Scientist: The target is a PIN domain-containing protein from unclassified Euryarchaeota, possibly just one domain of it, and the binder is a nanobody.

Target sequence: MVKLFVDANTLVSGLVFEGNERLLLDFARLGVCELVINEYVREEVREVLSRPHLGLSERERGGAMALLARCVTILEDPPAEAVGAARGRLPDKDDVPVLVGFERSGCDFLVTGDRDIREHVPKAITTRAALRRVLSDIESG

Starting nanobody: QVQLVESGGGLVQAGGSLRLSCAASGFTIEDYIMAWYRQAPGKEREWVAAIDAGSGSTKYADSVKGRFTISRDNAKNTVYLQMNSLKPEDTAVYYCYVNSRREYWGQGTQVTVSA

Folding the sequences together gives this model.
Amino acid sequence: MVKLFVDANTLVSGLVFEGNERLLLDFARLGVCELVINEYVREEVREVLSRPHLGLSERERGGAMALLARCVTILEDPPAEAVGAARGRLPDKDDVPVLVGFERSGCDFLVTGDRDIREHVPKAITTRAALRRVLSDIESG
Amino acid sequence: QVQLVESGGGLVQAGGSLRLSCAASGFTIEDYIMAWYRQAPGKEREWVAAIDAGSGSTKYADSVKGRFTISRDNAKNTVYLQMNSLKPEDTAVYYCYVNSRREYWGQGTQVTVSA
């Protein structure tokens, strides 16, 4: 079973819009793949959903967070020391907890739409690439 | 550096149409959720529409649904808002928005709809 660490923007896309990210969440909810995040990513999703740019009511935000909880495994954040030691590996310091979390998670891939992360992290892939790997795994299973 | 530059605003009669453009630089628009907001005088800024990363699925505020269309041209790194059947209550400054690594707003473009 494919095990994927997922960034916040990918989760927000799946929770709010129809598309490949929603399909990935559906696969996880049905037990076809495993999606993994840490507390840092979960809080980032909560914060982004609270912003008015998505047009969500309080009830819709609550529903989205409940759906997220049904789709993902949530790990503890990495120690601050580990995040600090990895500072500089990515242009944006706020992406470092996601990277370190992924590296410590035992996941096969990091799913992100962020081009800068994908350019610096060999196992970072798009949602479309993640779906292809999940589908390939099902077929060979 | 991330920049968003809106254009296409102006004065139009009720029932008319305008197309707004948001030219983006410093990032690839396909990688992030992009949105339009508006702010009428004396009111808080309100969300109008959003377009998802990747597939480009869209979502609209109820007040504009069926009249406005958000779209993008990835080759031009530009997001559009086609506004049809305009009403006086659509009068506002319209802002382009992205949350890539942090929030970025354009400077806005004025849309005025006369009765």
């Amino acid at each position: 079973m494919v095990k994927l660490f997922v960034d916040a923007n990918t989760l927000v896309s799946g929770l709010v819009f129809e598309g490949n990210e929603r399909l990935l969440l559906d696969f996880a909810r049905l037990g076809v793949c495993e999606l993994v995040i840490n507390e840092y990513v979960r809080e980032e999703v909560r914060e982004v959903l609270s912003r008015p740019h998505l047009g969500l009511s309080e009830r819709e935000r609550g529903g989205a967070m409940a759906l997220l909880a049904r789709c993902v495994t949530i790990l503890e954040d990495p120690p601050a020391e580990a995040v600090g030691a990895a500072r500089g590996r990515l242009p944006d310091k706020d992406d470092v907890p996601v990277l370190v979390g992924f590296e410590r998670s035992g996941c096969d891939f990091l799913v992100t739409g962020d081009r800068d992360i994908r350019e610096h992290v060999p196992k970072a892939i798009t949602t479309r690439a993640a779906l292809r790997r999940v589908l390939s795994d099902i077929e060979s299973g | 550096q991330v920049q968003l530059v809106e254009s296409g605003g102006g004065l139009v009669q009720a029932g008319g149409s305008l197309r707004l453009s948001c030219a983006a630089s410093g990032f690839t628009i396909e990688d992030y959720i992009m949105a339009w907001y508006r702010q009428a005088p004396g009111k808080e800024r309100e969300w109008v529409a959003a377009i998802d990363a990747g597939s480009g699925s869209t979502k609209y505020a109820d007040s504009v649904k069926g009249r406005f269309t958000i779209s993008r041209d990835n080759a031009k790194n530009t997001v559009y808002l086609q506004m049809n059947s305009l009403k006086p209550e659509d009068t506002a400054v319209y802002y382009c928005y992205v949350n890539s690594r942090r929030e970025y707003w354009g400077q806005g473009t004025q849309v005025t709809v006369s009765a």

Which site does it cover?

Colleague: A surface of helices and loops, including the target's Phe17, its Arg51–Gly55 loop and acidic residues such as Asp92. Numbering runs sequentially along each chain, with no antibody scheme. Every structure and outcome here is a computed prediction, not a measurement.

Scientist: The first trial changes the binder's isoleucine 51 to lysine and tyrosine 97 to proline. What do the old residues touch?

Colleague: Ile51, in CDR2, grazes target Phe17, and Tyr97, in CDR3, rests against target His53. The pair is expected to hurt. No reliable pose emerges, though either a new charge or a proline could disturb the nanobody's strands.

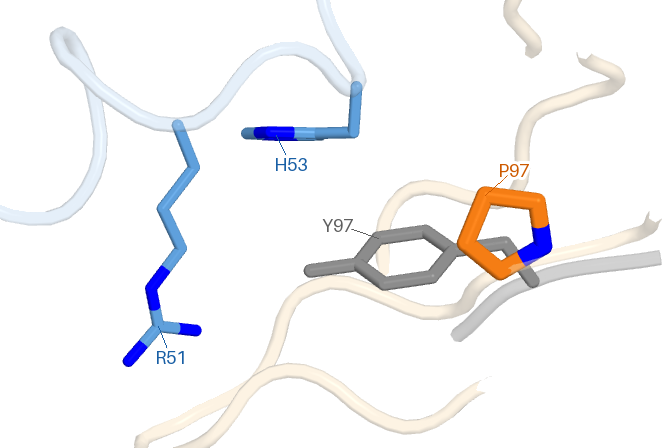
Tyrosine 97 to proline near target Arg51 and His53, with the old side chain gray, the new one orange and target residues blue. In every panel, a dashed line is a polar contact in that particular model; the text follows the consensus of the predictions, so the two can differ.

Scientist: What about alanine 53 to proline alone?

Colleague: That CDR2 alanine has no consistent target contact. The mutation is predicted to be harmful, leaving the binder's placement uncertain. Proline restricts the backbone, so it may distort the loop.

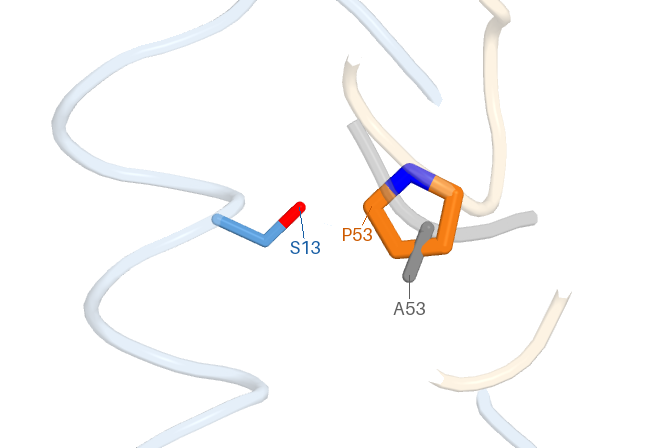
Alanine 53 to proline near target Ser13.

Scientist: And isoleucine 51 to alanine with arginine 101 to asparagine?

Colleague: Ile51 only brushes target Phe17, but Arg101, in CDR3, forms salt bridges with target Asp92 and Asp114. Together they are predicted to be deleterious. There is no dependable pose; losing a positive charge beside those acids is one plausible cause.

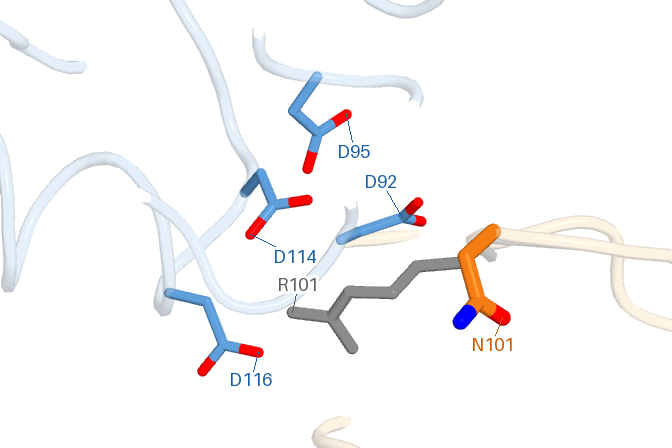
Arginine 101 to asparagine, overlaid on the earlier pose, with target Asp92, Asp95, Asp114 and Asp116.

Scientist: Take serine 57 to alanine, tyrosine 97 to phenylalanine and glutamate 103 to valine.

Colleague: Ser57, in CDR2, touches target Phe17 and hydrogen-bonds to the Glu18 backbone. In CDR3, Tyr97 meets target His53 and Glu103 pairs with target Arg51. This set is expected to hurt, and yields no trustworthy pose. Each mutation removes a polar group, so the blame can't be divided.

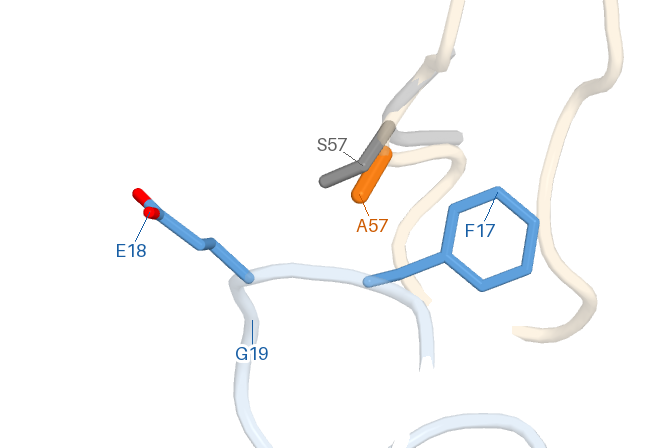
Serine 57 to alanine beside target Phe17, Glu18 and Gly19.

Scientist: How about isoleucine 33 to valine, threonine 58 to phenylalanine and lysine 59 to isoleucine?

Colleague: Ile33, in CDR1, lies against target Phe17 and Leu54. In CDR2, Thr58 skims target Phe17, while Lys59 covers it and Val16. The combination is predicted to be very harmful. The binder finds no clear placement, perhaps because its fit around Phe17 changes on several sides at once.

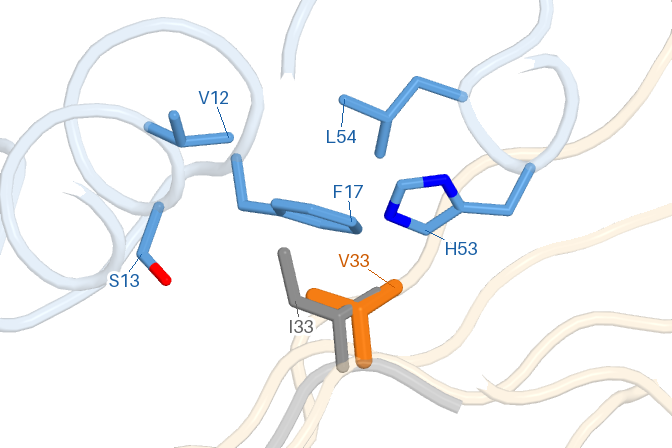
Isoleucine 33 to valine with target Val12, Ser13, Phe17, His53 and Leu54.

Scientist: What happens with aspartate 52 to asparagine, alanine 53 to lysine and serine 57 to aspartate, all in CDR2?

Colleague: Asp52 hydrogen-bonds to target Ser13 and touches Phe17, but sits near the like charge of Glu21. Ala53 has no regular partner, and Ser57 meets target Phe17 and the Glu18 backbone. These mutations are expected to help, and all enter the working design.

Asn52 keeps the Ser13 bond and adds one to the Glu18 backbone. Lys53 hydrogen-bonds to target Thr10 and reaches Ser13 and Glu21. Asp57 keeps the serine's contacts and also leans on Glu18. Relieving repulsion near Glu21 probably contributes, though no mutation is isolated here.

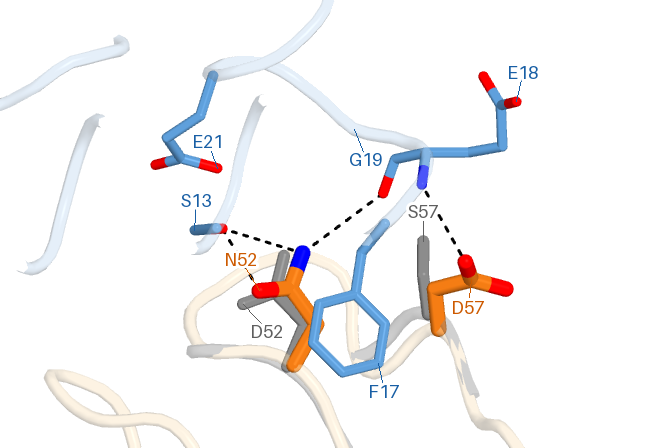
Aspartate 52 to asparagine and serine 57 to aspartate, with target Ser13, Phe17, Glu18 and Glu21.

Scientist: On that design, what does asparagine 99 to leucine do?

Colleague: Asn99, in CDR3, now sits against target Val48. The swap is predicted to be beneficial and is carried forward. Leucine touches both Val48 and Leu54, and the backbones of binder Ser100 and Arg101 gain hydrogen bonds to target Arg51. Added nonpolar contact and a better seated loop could both contribute.

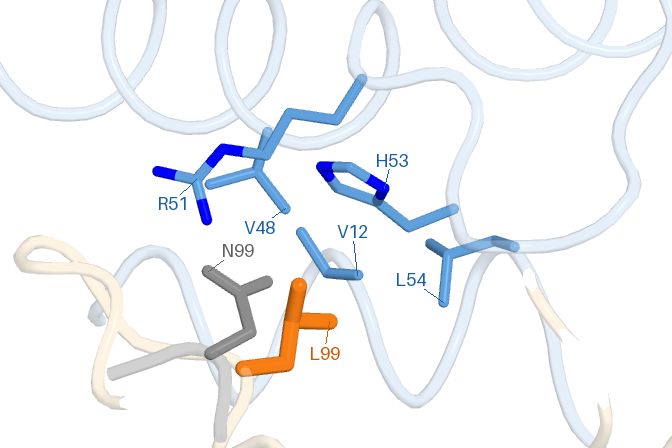
Asparagine 99 to leucine among target Val12, Val48, Arg51, His53 and Leu54.

Scientist: Consider isoleucine 51 to tyrosine, lysine 53 to tyrosine and arginine 101 to aspartate.

Colleague: Ile51 remains peripheral, and Lys53 contacts target Thr10, Ser13 and Glu21. Arg101 now forms salt bridges with target Glu44 and Asp95 and hydrogen bonds with Arg51 and Asp94. The trio is expected to hurt badly. No convincing pose results. An aspartate among those acids would likely be repelled, although the bulky tyrosines may matter too.

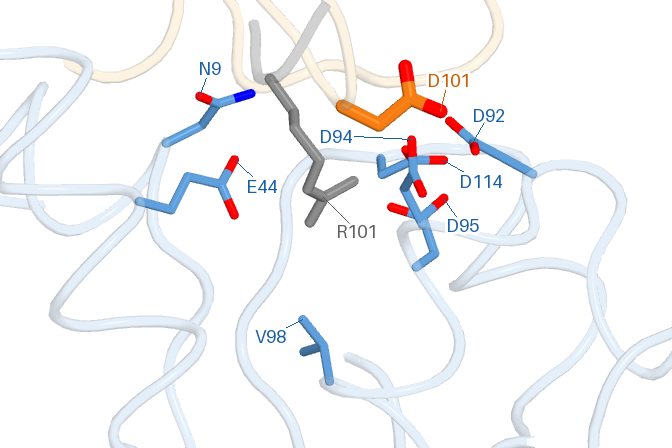
Arginine 101 to aspartate, overlaid on the earlier pose, with target residues including Glu44, Asp92, Asp94 and Asp95.

Scientist: In CDR1, what about aspartate 31 to asparagine, tyrosine 32 to phenylalanine and isoleucine 33 to leucine?

Colleague: Asp31 touches target Gly113 and pairs with Arg118. Tyr32 just brushes target Asn9 and Asp114, while Ile33 rests on target Ser13 and Phe17. Conservative as they look, the mutations are predicted to be strongly deleterious. Without a reliable pose, contacts can't identify the cause.

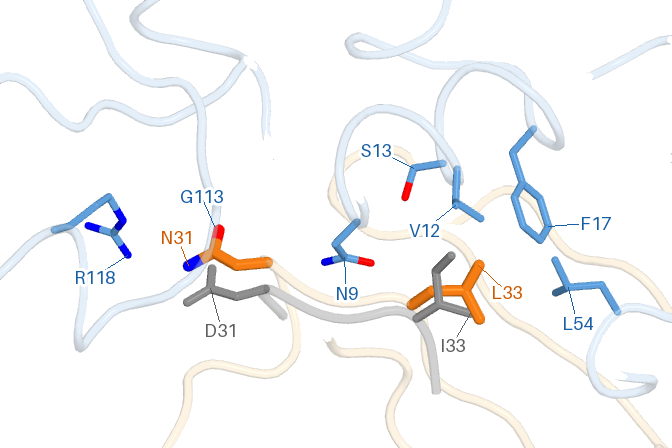
Aspartate 31 to asparagine and isoleucine 33 to leucine, with target residues including Ser13, Phe17, Gly113 and Arg118.

Scientist: And aspartate 57 to asparagine, tyrosine 97 to glutamate and serine 100 to leucine?

Colleague: Asp57 holds target Phe17 and Glu18. Tyr97 now hydrogen-bonds to target Arg51, as does Ser100's backbone. This trial is expected to hurt considerably. Asn57 retains only a Glu18 contact, Glu97 hydrogen-bonds to target His53, and Leu100 keeps the backbone bond. Binder Ser55 loses its bond to target Glu18, and Glu103 its salt bridge to Arg51, so both CDR2 and CDR3 may be loosened.

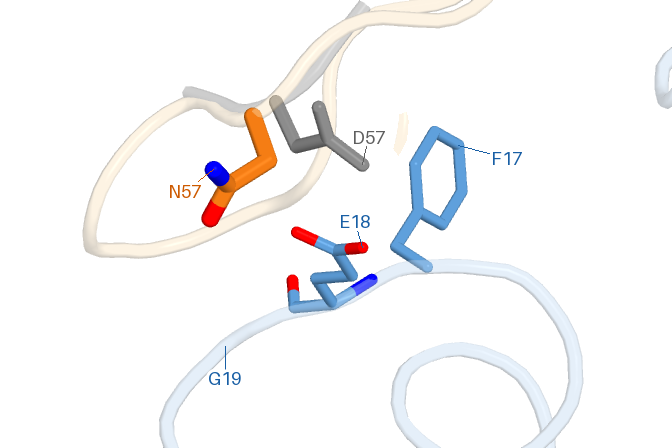
Aspartate 57 to asparagine beside target Phe17, Glu18 and Gly19.

Scientist: Suppose we combine aspartate 31 to asparagine, aspartate 57 to lysine and leucine 99 to asparagine.

Colleague: The old residues contact the target's Gly113 and Arg118, Phe17 and Glu18, and Val48 and Leu54, respectively. The prediction is that this is very harmful. Asn31 hydrogen-bonds to target Asn9 and Gly113 but lacks the salt bridge. Lys57 loses Phe17 and the Glu18 backbone bond, and Asn99 trades Leu54 for a bond to target Arg51. Undoing the helpful leucine and weakening the hold of position 57 are both suspects.

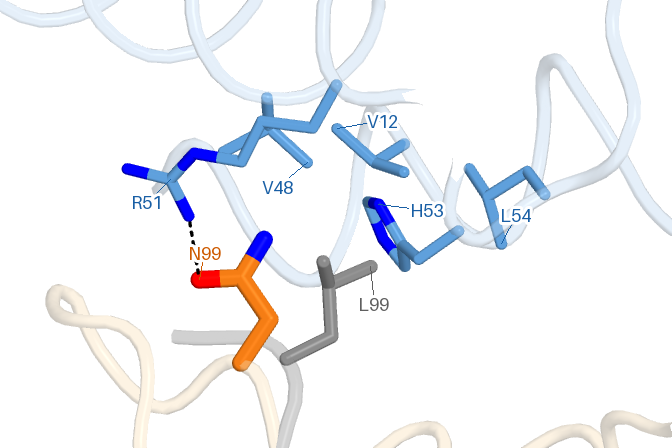
Leucine 99 to asparagine among target Val12, Val48, Arg51, His53 and Leu54.

Scientist: How do tyrosine 32 to phenylalanine, asparagine 52 to serine and serine 100 to aspartate fare?

Colleague: Tyr32 is at the fringe. Asn52 touches target Phe17 and hydrogen-bonds to Ser13 and Glu18, and Ser100's backbone bonds to target Arg51. They are predicted to be markedly deleterious. Phe32 only grazes target Gly113, and Asp100 bonds to target Asn9 instead of Arg51. Ser52 keeps just Phe17, perhaps being too short to bridge Ser13 and Glu18.

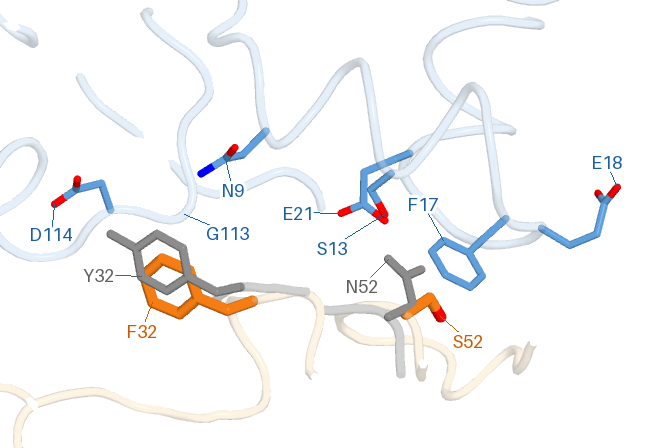
Asparagine 52 to serine and tyrosine 32 to phenylalanine, with target residues including Ser13, Phe17, Glu18 and Gly113.

Scientist: What about lysine 53 to serine by itself?

Colleague: The lysine spans target Thr10, Ser13 and Glu21. Shortening it is expected to hurt greatly. Serine manages only a hydrogen bond to Ser13, and binder Asp57 loses its hold on target Glu18. This single mutation suggests that lysine's reach and charge help seat the whole CDR2 loop.

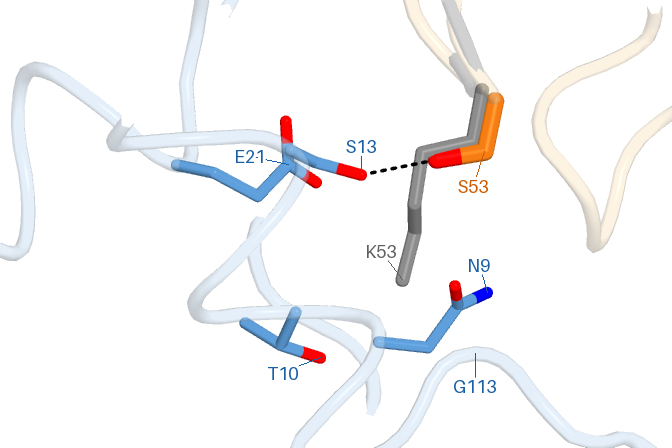
Lysine 53 to serine with target Asn9, Thr10, Ser13, Glu21 and Gly113.

Scientist: Take threonine 28 to aspartate, lysine 59 to methionine and arginine 101 to histidine.

Colleague: Thr28, in CDR1, hydrogen-bonds to target Arg115, Lys59 covers target Val16 and Phe17, and Arg101 pairs with target Glu44 and Asp95. The set is predicted to be highly harmful. Asp28 gains a salt bridge to Arg115, and Met59 keeps the lysine's contacts. His101 hydrogen-bonds to target Asp92 but forms no salt bridges, while framework Trp47 loses target His53 and Gly55. The missing charge at 101 is a likely, though unisolated, cause.

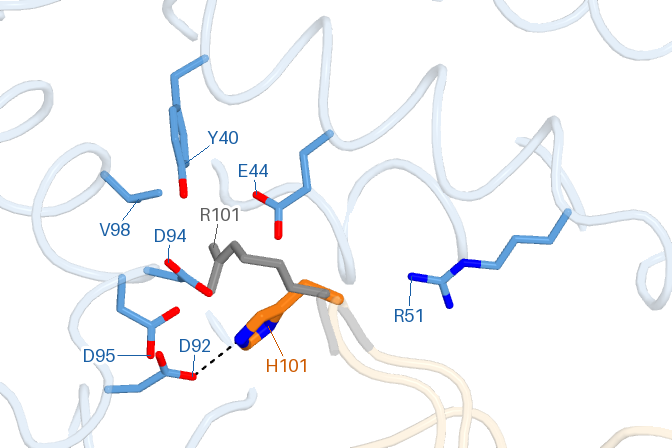
Arginine 101 to histidine with target residues including Glu44, Arg51, Asp92 and Asp95.

Scientist: And aspartate 31 to asparagine with tyrosine 97 to leucine?

Colleague: Asp31 has its contacts with target Gly113 and Arg118, and Tyr97 its hydrogen bond to target Arg51. This pair is predicted to be helpful, and both join the working design. Asn31 gives up the salt bridge, keeps Gly113 and bonds through its backbone to target Asn9. Leu97 settles against target His53, as does Leu99, and framework Tyr37 gains contact with target Pro52.

A closer fit to that loop may outweigh the lost polar contacts, which include Thr28's bond to target Arg115. Asn31 also appears in two losing combinations, so its own contribution is unclear.

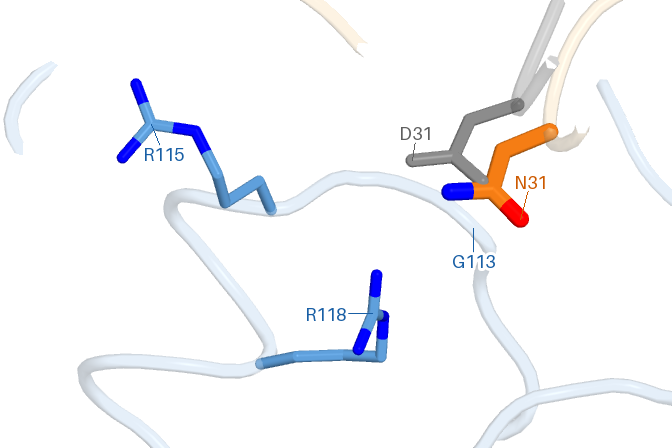
Aspartate 31 to asparagine near target Gly113, Arg115 and Arg118.

Scientist: What does leucine 99 to aspartate do there?

Colleague: Leu99 nestles against target Val48, His53 and Leu54. The mutation is predicted to be neutral, so leucine stays. Aspartate forms a salt bridge with target Arg51 and a hydrogen bond with His53. These apparently offset the lost nonpolar contact, so the position need not be hydrophobic.

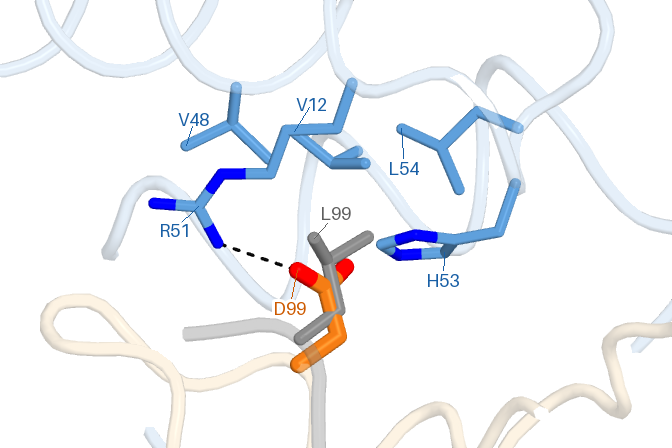
Leucine 99 to aspartate among target Val12, Val48, Arg51, His53 and Leu54.

Scientist: How about asparagine 31 to valine with asparagine 52 to arginine?

Colleague: Asn31 meets target Asn9 and Gly113, and Asn52 meets target Ser13, Phe17 and Glu18. The pair is expected to hurt severely, and no credible pose remains. Arginine may be too large for position 52, but valine could share the blame.

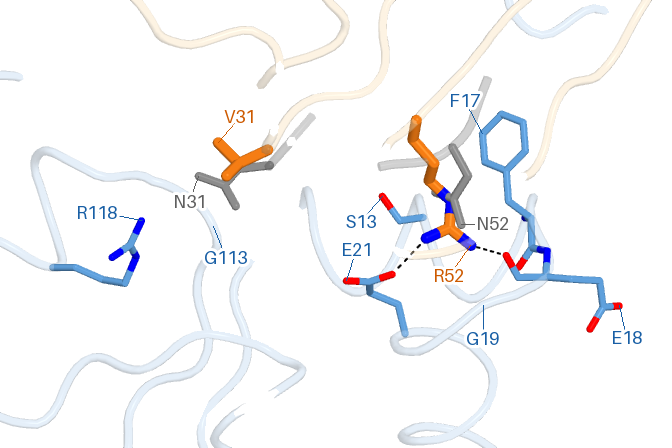
Asparagine 52 to arginine and asparagine 31 to valine, with target residues including Ser13, Phe17, Glu21 and Gly113.

Scientist: Which design comes out best overall?

Colleague: The one carrying Asn31, Asn52, Lys53, Asp57, Leu97 and Leu99. It is predicted to be far better than the start, with a confidently modelled interface.

Final nanobody: QVQLVESGGGLVQAGGSLRLSCAASGFTIENYIMAWYRQAPGKEREWVAAINKGSGDTKYADSVKGRFTISRDNAKNTVYLQMNSLKPEDTAVYYCLVLSRREYWGQGTQVTVSA

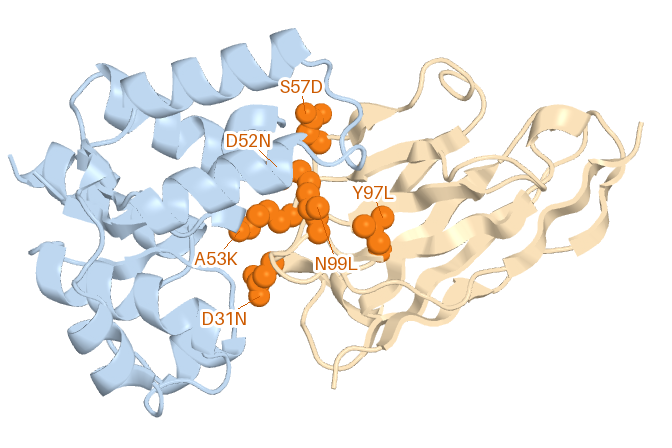
The final complex, with the target pale blue, the binder pale orange and side chains that differ from the start as orange spheres.

Scientist: So what does this target want from a binder?

Colleague: The predictions favor contact with three patches. Around target Phe17, they favor Ile33 and Lys59 for packing, a neutral Asn52 bridging Ser13 and Glu18, Asp57 at the Glu18 backbone, and a long, positive Lys53 pairing with Glu21.

At the target's Arg51–Gly55 loop, they favor the framework aromatics Tyr37, Trp47 and Trp105, with Leu97 against His53 and Glu103 opposite Arg51. Position 99 can use leucine for packing or, in the final background, aspartate for charge pairing.

At the acidic patch of target Glu44, Asp92 and Asp95, they favor Arg101, supported by Arg102.

They argue against proline or serine at 53. More tentatively, since the evidence comes from combined mutations, they argue against replacing Ile33, Ile51, Asn52 or Asp57, or removing the positive charge at 101.